The target is an HxsD-like protein from Myxococcota, or possibly one domain of it, and the binder is a 116-residue nanobody.

Target sequence: MIELRFDPELYSAEAIEGALVLYGDFAELSLDKQVDAYVVRLASRGEHPEQVLADEFANYCLGATIETRPD

Starting nanobody: QVQLVESGGGLVQPGGRLRLSCAASGFSSNVYYTQWYRQSPGTERELVAAITSIPEKTDYGDSVKGRFTISRDNAKTTVYLEMNSLKPEDTATYYCSAIYSASQYWGRGTQVTVSS

Modelled complex:
């Protein structure tokens, strides 16, 4: 199980929530919205290495955040 | 050092096709999120297509759905944009972008011109 922490100033909750849907078939996922962080816990369902899924999840979250910003 | 190089742009008639390539180097893994953007002078940059690596998932801008296809070849660390049924409105500079290790990287762009 891997814990990812996302800065709410840099990442949108909407982008992270979309990533939960996209990766749900590949990992058990939970999101905890704290005051200073979006905390995602990721456990691979076994098809892919857990660190590979975590890296791609984080890449997607950043890319999806950027895609939805005006600038 | 990370580098993205676009190629495959050019001049084509309406209804024609082109294949753009985005060759990536300097990444320590094949785990990266790739986007194609385009921009014409005097307009805002527009997301055209995006692809993840694992799982492989594609997404497209509404104006190109059904005409453009994004794909990846992990052995060559290259992402492709197959453009079919090209229209004058597709004329733009096309930019490859990749998200890797919490950073965004850009290529220099390749020009696509669709004109009679």
């Amino acid at each position: 199980m891997i814990e990812l922490r996302f800065d709410p100033e840099l990442y949108s909750a909407e982008a992270i929530e979309g990533a939960l849907v996209l990766y749900g078939d590949f990992a058990e996922l939970s999101l905890d919205k704290q005051v200073d962080a979006y905390v995602v816990r990721l456990a691979s369902r076994g098809e892919h290495p857990e660190q590979v899924l975590a890296d791609e999840f984080a890449n997607y979250c950043l890319g999806a955040t950027i895609e939805t910003r005006p600038d | 050092q990370v580098q993205l190089v676009e190629s495959g742009g050019g001049l084509v008639q309406p209804g024609g096709r082109l294949r753009l390539s985005c060759a990536a180097s300097g990444f320590s893994s094949n785990v990266y999120y790739t986007q194609w953007y385009r921009q014409s002078p005097g307009t805002e940059r527009e997301l055209v297509a995006a692809i993840t690596s694992i799982p492989e998932k594609t997404d497209y801008g509404d104006s190109v759905k059904g005409r453009f296809t994004i794909s990846r070849d992990n052995a060559k660390t290259t992402v492709y944009l197959e453009m079919n049924s090209l229209k004058p409105e597709d004329t733009a500079t096309y930019y490859c972008s990749a998200i890797y290790s919490a950073s965004q990287y850009w290529g220099r762009g390749t020009q696509v011109t669709v004109s009679s």

The site is mostly helical, comprising target Leu22 and Tyr23 and a stretch from Val52 to Glu67, bordered by loop residues including Phe26 and His48. The nanobody initially meets it through all three CDRs and framework Leu47. Numbering is sequential along each chain and follows no antibody scheme. Every structure and outcome here is computed, with none measured in an assay.

Each step mutates the reference, the best design so far, and is compared with it. Mutated residues always belong to the nanobody.

Ile99 to Arg, in CDR3, is predicted to be strongly deleterious. Ile99 rests against target Asn59, Leu62 and Gly63, whereas the variant has no reliable pose. A long, charged side chain probably fits poorly against this uncharged stretch of helix.

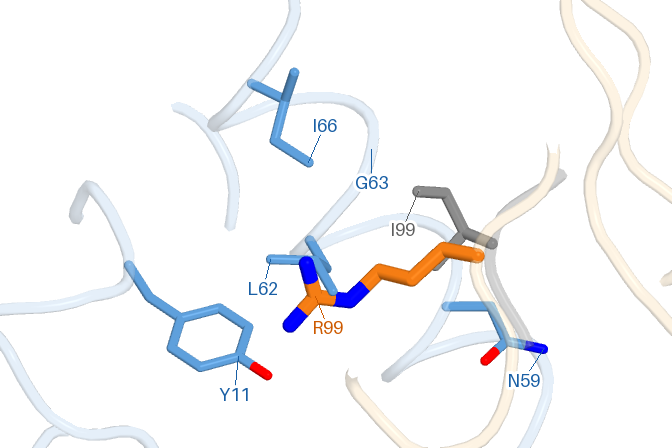
Ile99 to Arg on the reference pose near target Asn59, Leu62 and Gly63, with the old side chain gray, the new one orange and target residues blue. The close-ups each come from a single predicted structure, whose polar contacts are dashed; the description keeps to bonds found in a majority of the models.

Ile99 to Leu also scores below the reference, though less severely. The contacts with target Asn59, Leu62 and Gly63 give way to an uncertain placement. Leucine matches isoleucine in size and hydrophobicity, so the difference in branching may be responsible.

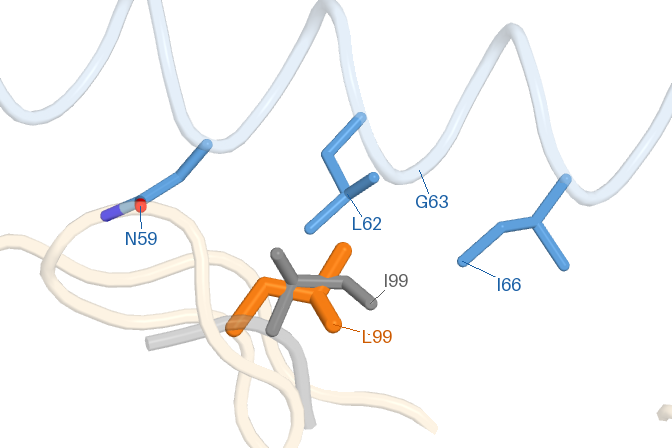
Ile99 to Leu beside target Asn59, Leu62, Gly63 and Ile66.

Ala50 to His and Ile54 to Ser, both in CDR2, are together predicted to diminish binding sharply. Ala50 only grazes target Glu67, while Ile54 lies against target His48. The variant cannot be placed confidently, and added bulk at 50 cannot be separated from lost hydrophobic surface at 54.

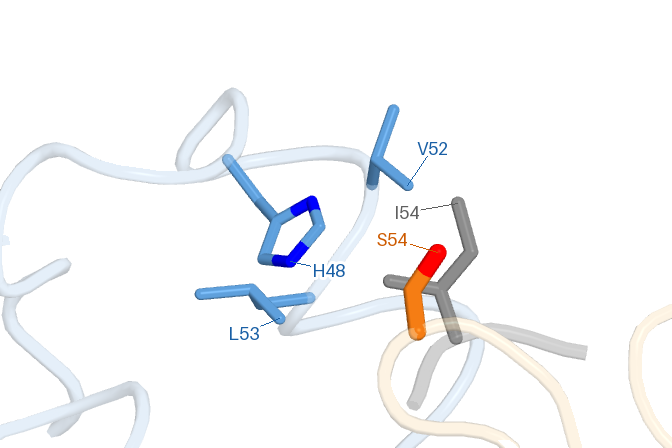
Ile54 to Ser on the reference pose, near target His48, Val52 and Leu53.

Ile54 to Asn alone scores far below the reference. No dependable pose replaces the packing against target His48. An amide is probably a poor substitute for an aliphatic group beside that ring and the nearby Val52 and Leu53.

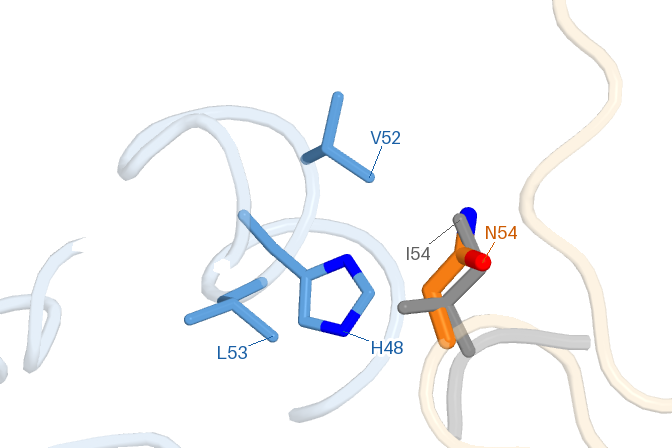
Ile54 to Asn on the reference pose, near target His48, Val52 and Leu53.

Tyr33 to Thr, in CDR1, is predicted to be highly deleterious. The tyrosine covers target Asn59, Tyr60 and Gly63 and both contacts and hydrogen-bonds to Glu67. The variant's placement is uncertain, plausibly because threonine is too short to span that surface.

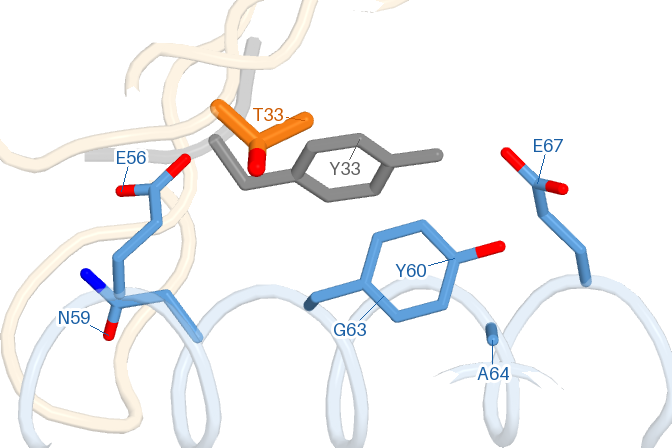
Tyr33 to Thr facing target Asn59, Tyr60, Gly63 and Glu67.

Ser101 to Asn, in CDR3, is predicted to be neutral, and the starting design remains the reference. Both residues hydrogen-bond to target Asn59 through their backbone, which likely explains why the side-chain exchange matters little.

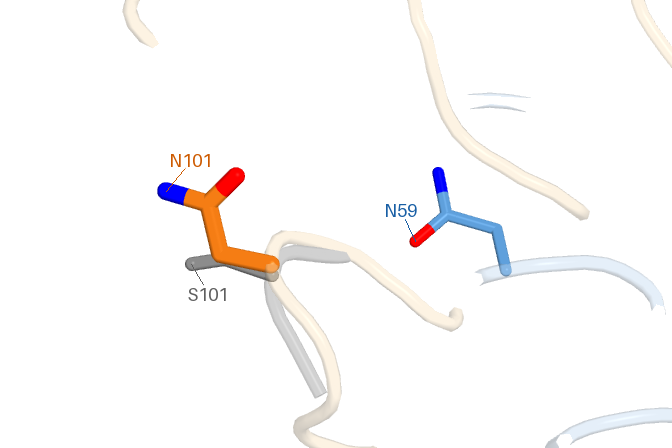
Ser101 to Asn beside target Asn59.

With Ile54 to Glu, predicted binding falls steeply. The variant offers no trustworthy pose in place of the contact with target His48. As with asparagine, a polar group seems ill suited here, and a charge would be especially costly to bury.

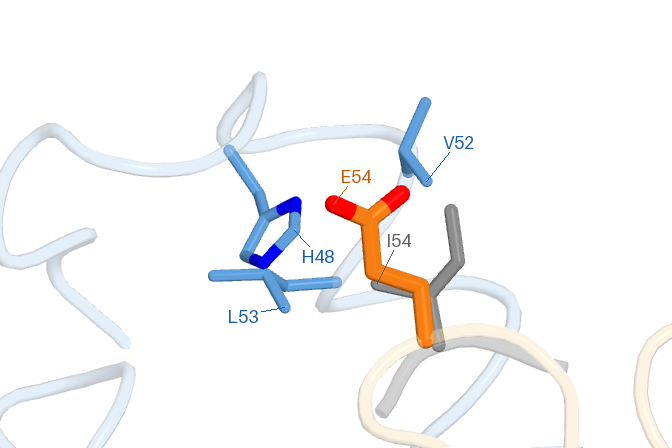
Ile54 to Glu on the reference pose, near target His48, Val52 and Leu53.

Lys57 to Phe, in CDR2, is predicted to boost binding and is carried forward. Lysine touches only target Leu22, whereas phenylalanine also reaches Tyr23 and Phe26, suggesting that a ring suits this hydrophobic, aromatic patch. Nearby, nanobody Ile54 gains contact with target Val52, and nanobody Thr52 shifts from target Tyr60 to Glu56.

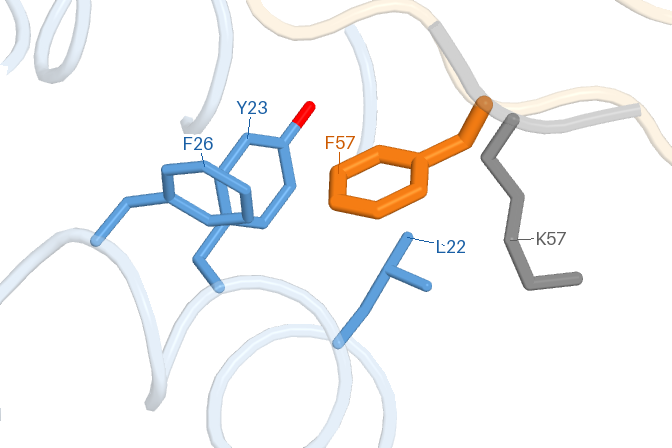
Lys57 to Phe against target Leu22, Tyr23 and Phe26.

Pro55 to Gly in CDR2, combined with Ala102 to Leu in CDR3, scores far below the new reference. Pro55 sits against target Tyr23 and Phe26, while Ala102 merely brushes Tyr11 and Leu62. The variant has no reliable pose. Losing proline's packing and rigidity is a plausible cause, but the leucine may also contribute.

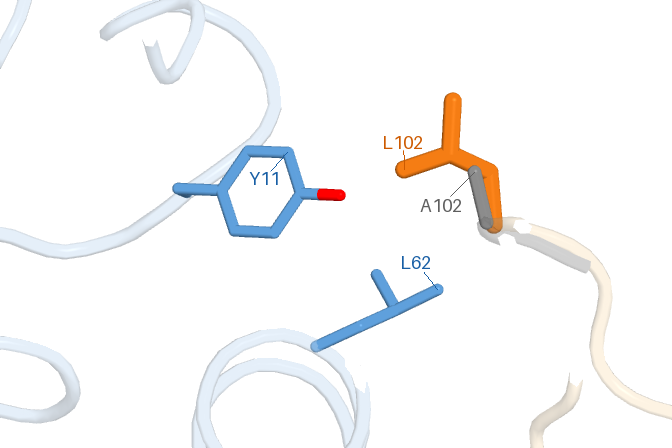
Ala102 to Leu on the reference pose, near target Tyr11 and Leu62.

Val31 to Ser, in CDR1, is predicted to be strongly beneficial and joins Phe57 in the reference. Valine presses against target Asp55 and Glu56. Serine gives up Asp55 but adds a hydrogen bond to Glu56, keeping the backbone bond to Asn59. A small hydroxyl probably suits this acidic surface better than methyl groups do. Elsewhere, nanobody Gln35 gains packing against target Glu67, and Thr52 leaves Glu56.

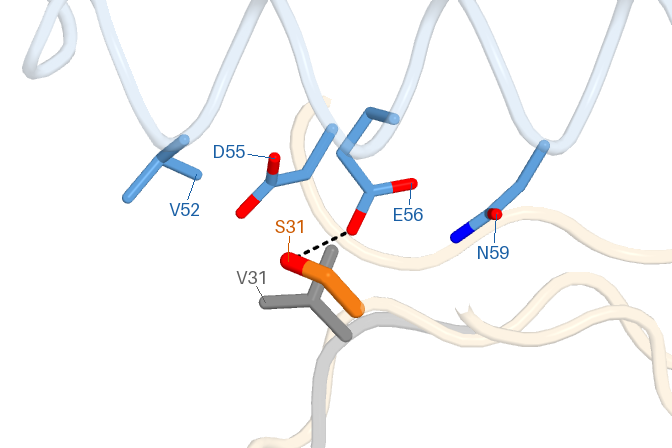
Val31 to Ser beside target Asp55, Glu56 and Asn59.

Ala102 to Arg scores level with the reference and is not kept. Alanine hardly engages the target, while arginine lies against target Phe6 and Ala58, hydrogen-bonds to the backbone of Arg5, and bonds to Asn59 through its own backbone. Nanobody Ile99 loses contact with target Gly63. That loss, or the cost of ordering a flexible side chain, may offset the additions.

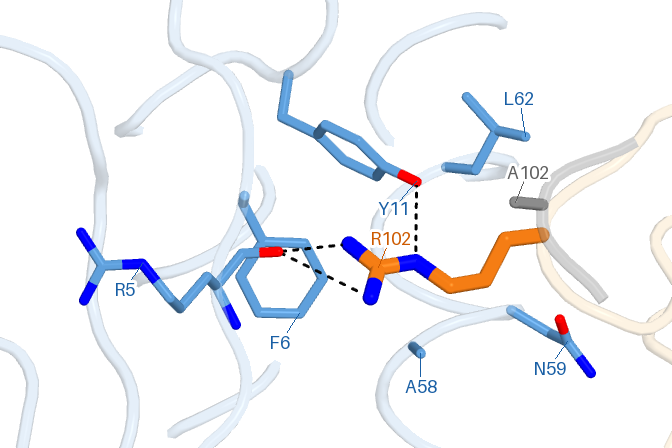
Ala102 to Arg near target Arg5, Phe6, Ala58 and Asn59.

Ser31 to His is predicted to diminish binding greatly. Histidine preserves the hydrogen bonds to target Glu56 and Asn59 and adds contact with Val52. However, nanobody Ile54 loses Val52, Ile99 loses Gly63 and Gln35 no longer packs against Glu67. The larger ring may unsettle its neighbors, suggesting that position 31 needs small size as well as polarity.

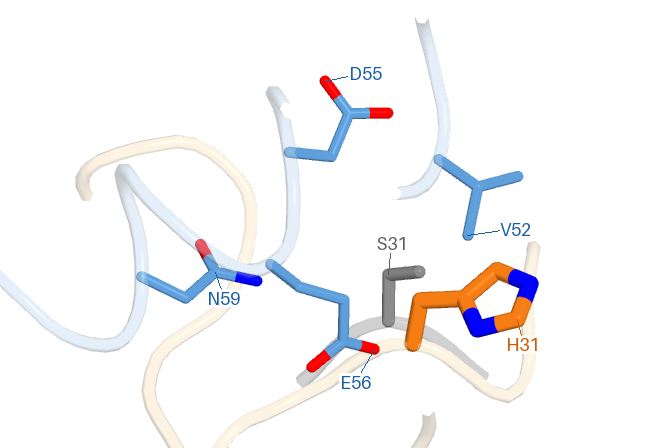
Ser31 to His beside target Val52, Glu56 and Asn59.

Ser31 to Val, with Ser103 to Gln in CDR3, scores far below the reference. Valine again contacts target Asp55 and Glu56 but lacks the side-chain hydrogen bond, and either residue at 103 only skims target Leu62. Nanobody Thr52 and Ser53 regain interactions with Glu56, while Gln35 loses its packing on Glu67. The earlier single mutation at 31 points to the reversion as the likely cause, although Gln103 is not tested alone.

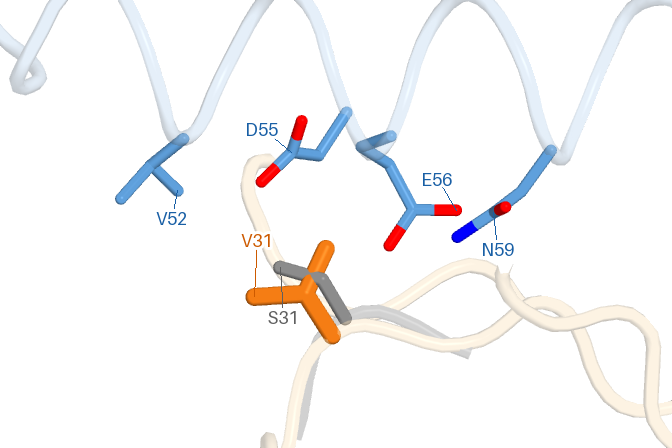
Ser31 to Val beside target Asp55, Glu56 and Asn59.

For Ile54 to Pro, the predicted effect is severely deleterious. In this reference, Ile54 contacts target His48 and Val52, and its backbone hydrogen-bonds to Glu56. The variant's position is unresolved. Proline has no backbone NH to donate and may also distort the loop.

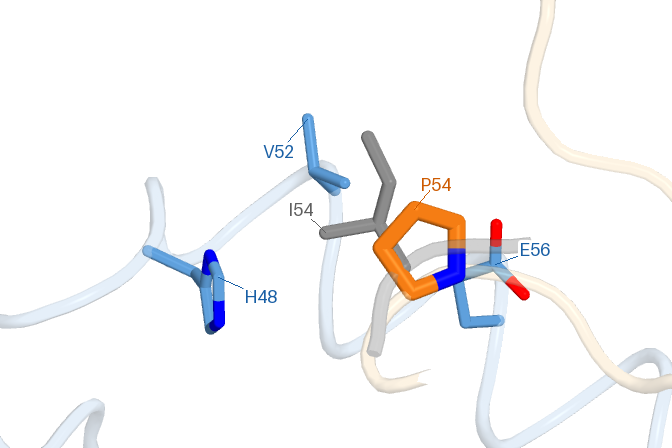
Ile54 to Pro near target His48, Val52 and Glu56.

Tyr33 to His is predicted to weaken binding drastically. Tyrosine's packing on target Asn59, Tyr60 and Gly63 and its hydrogen bond to Glu67 give way to an unreliable pose. Taken with threonine, this suggests that the full size of the tyrosine ring matters.

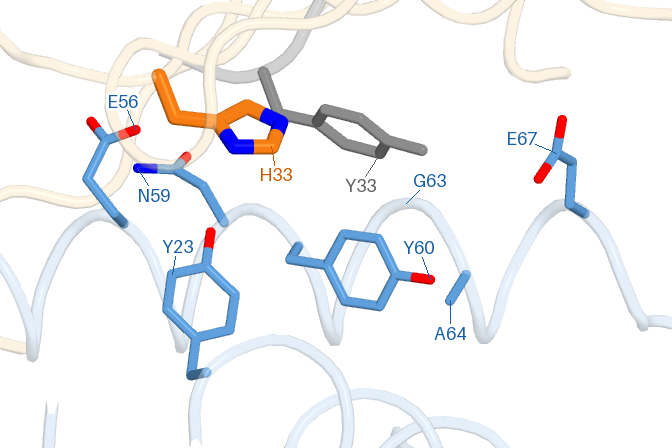
Tyr33 to His facing target Asn59, Tyr60, Gly63 and Glu67.

Ile54 to Met together with Phe57 to Gln scores far below the reference. Methionine keeps isoleucine's interactions and adds packing against target Glu56, whereas glutamine retains Leu22 but loses Tyr23 and Phe26. Nanobody Thr52 and Ser53 gain interactions with target Tyr60 and Glu56, respectively, while Gln35 and Gln104 lose packing on Glu67 and Ile66. Removing the ring is a plausible cause, but neither mutation is isolated.

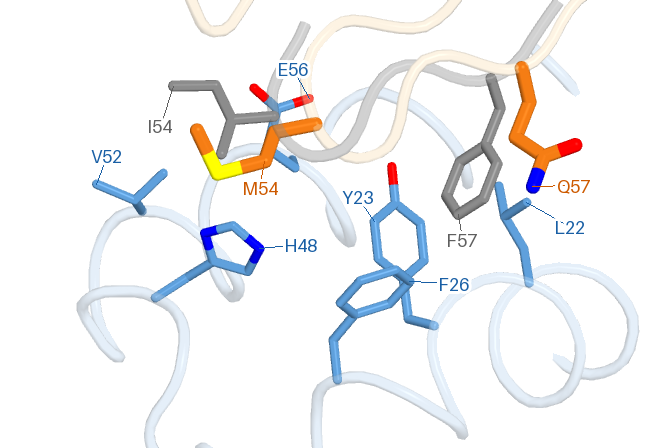
Ile54 to Met and Phe57 to Gln, near target Leu22, Tyr23, Phe26, His48, Val52 and Glu56.

Thr34 to Val in CDR1, with Ile99 to Ser, is predicted to be beneficial, and both enter the reference. Neither residue at 34 makes lasting contact with the target. Ser99 still touches target Asn59 and Leu62 and replaces packing against Gly63 with a hydrogen bond to its backbone. Nanobody Gln35 loses its hydrogen bonds to that backbone and to Glu67. A small donor may fit this helix better than arginine or leucine, but the gain belongs to the pair.

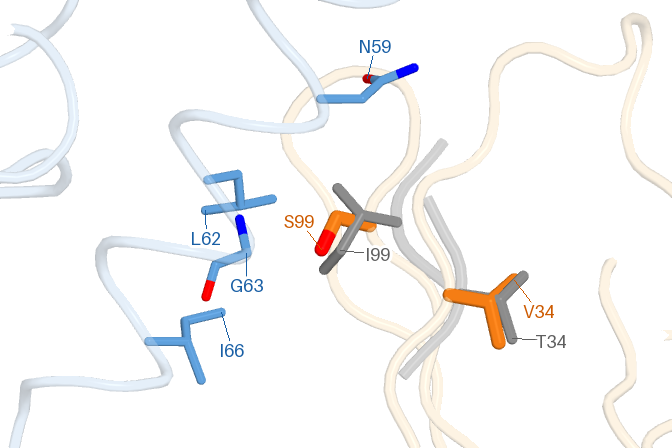
Ile99 to Ser and Thr34 to Val, with target Asn59, Leu62, Gly63 and Ile66.

The best design carries Val31 to Ser, Thr34 to Val, Lys57 to Phe and Ile99 to Ser. It scores far above the start and has a confidently predicted interface.

Final nanobody: QVQLVESGGGLVQPGGRLRLSCAASGFSSNSYYVQWYRQSPGTERELVAAITSIPEFTDYGDSVKGRFTISRDNAKTTVYLEMNSLKPEDTATYYCSASYSASQYWGRGTQVTVSS

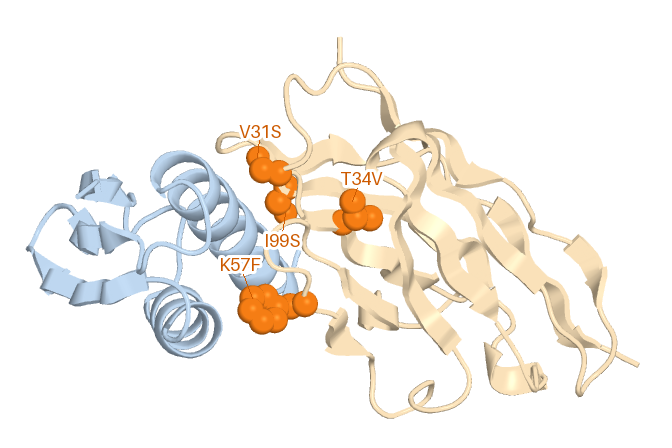
The final complex, with the target pale blue, the nanobody pale orange and side chains differing from the start as orange spheres.

For this target, the predictions favor a hydrophobic CDR2, with nanobody Ile54 against target His48 and Val52, and Pro55 and Phe57 against the patch around Tyr23 and Phe26. Along the target's long helix, they favor a small polar residue at nanobody position 31 beside Glu56, and tyrosine at 33 over Asn59, Tyr60 and Gly63. Serine at 99, bonded to the Gly63 backbone, is favored in combination with Val34. Backbone hydrogen bonds from nanobody residues 31 and 101 to target Asn59, and from 53 and 54 to Glu56, support these contacts. At the edge, nanobody Arg45 forms a modelled salt bridge with target Asp71, Leu47 meets Glu67 and Gln104 meets Ile66, although none of the three is varied.

The predictions tolerate asparagine at 101 and arginine at 102 without rewarding them. They disfavor polar, charged or proline residues at 54, smaller replacements for Tyr33, valine or histidine at 31, and arginine or leucine at 99.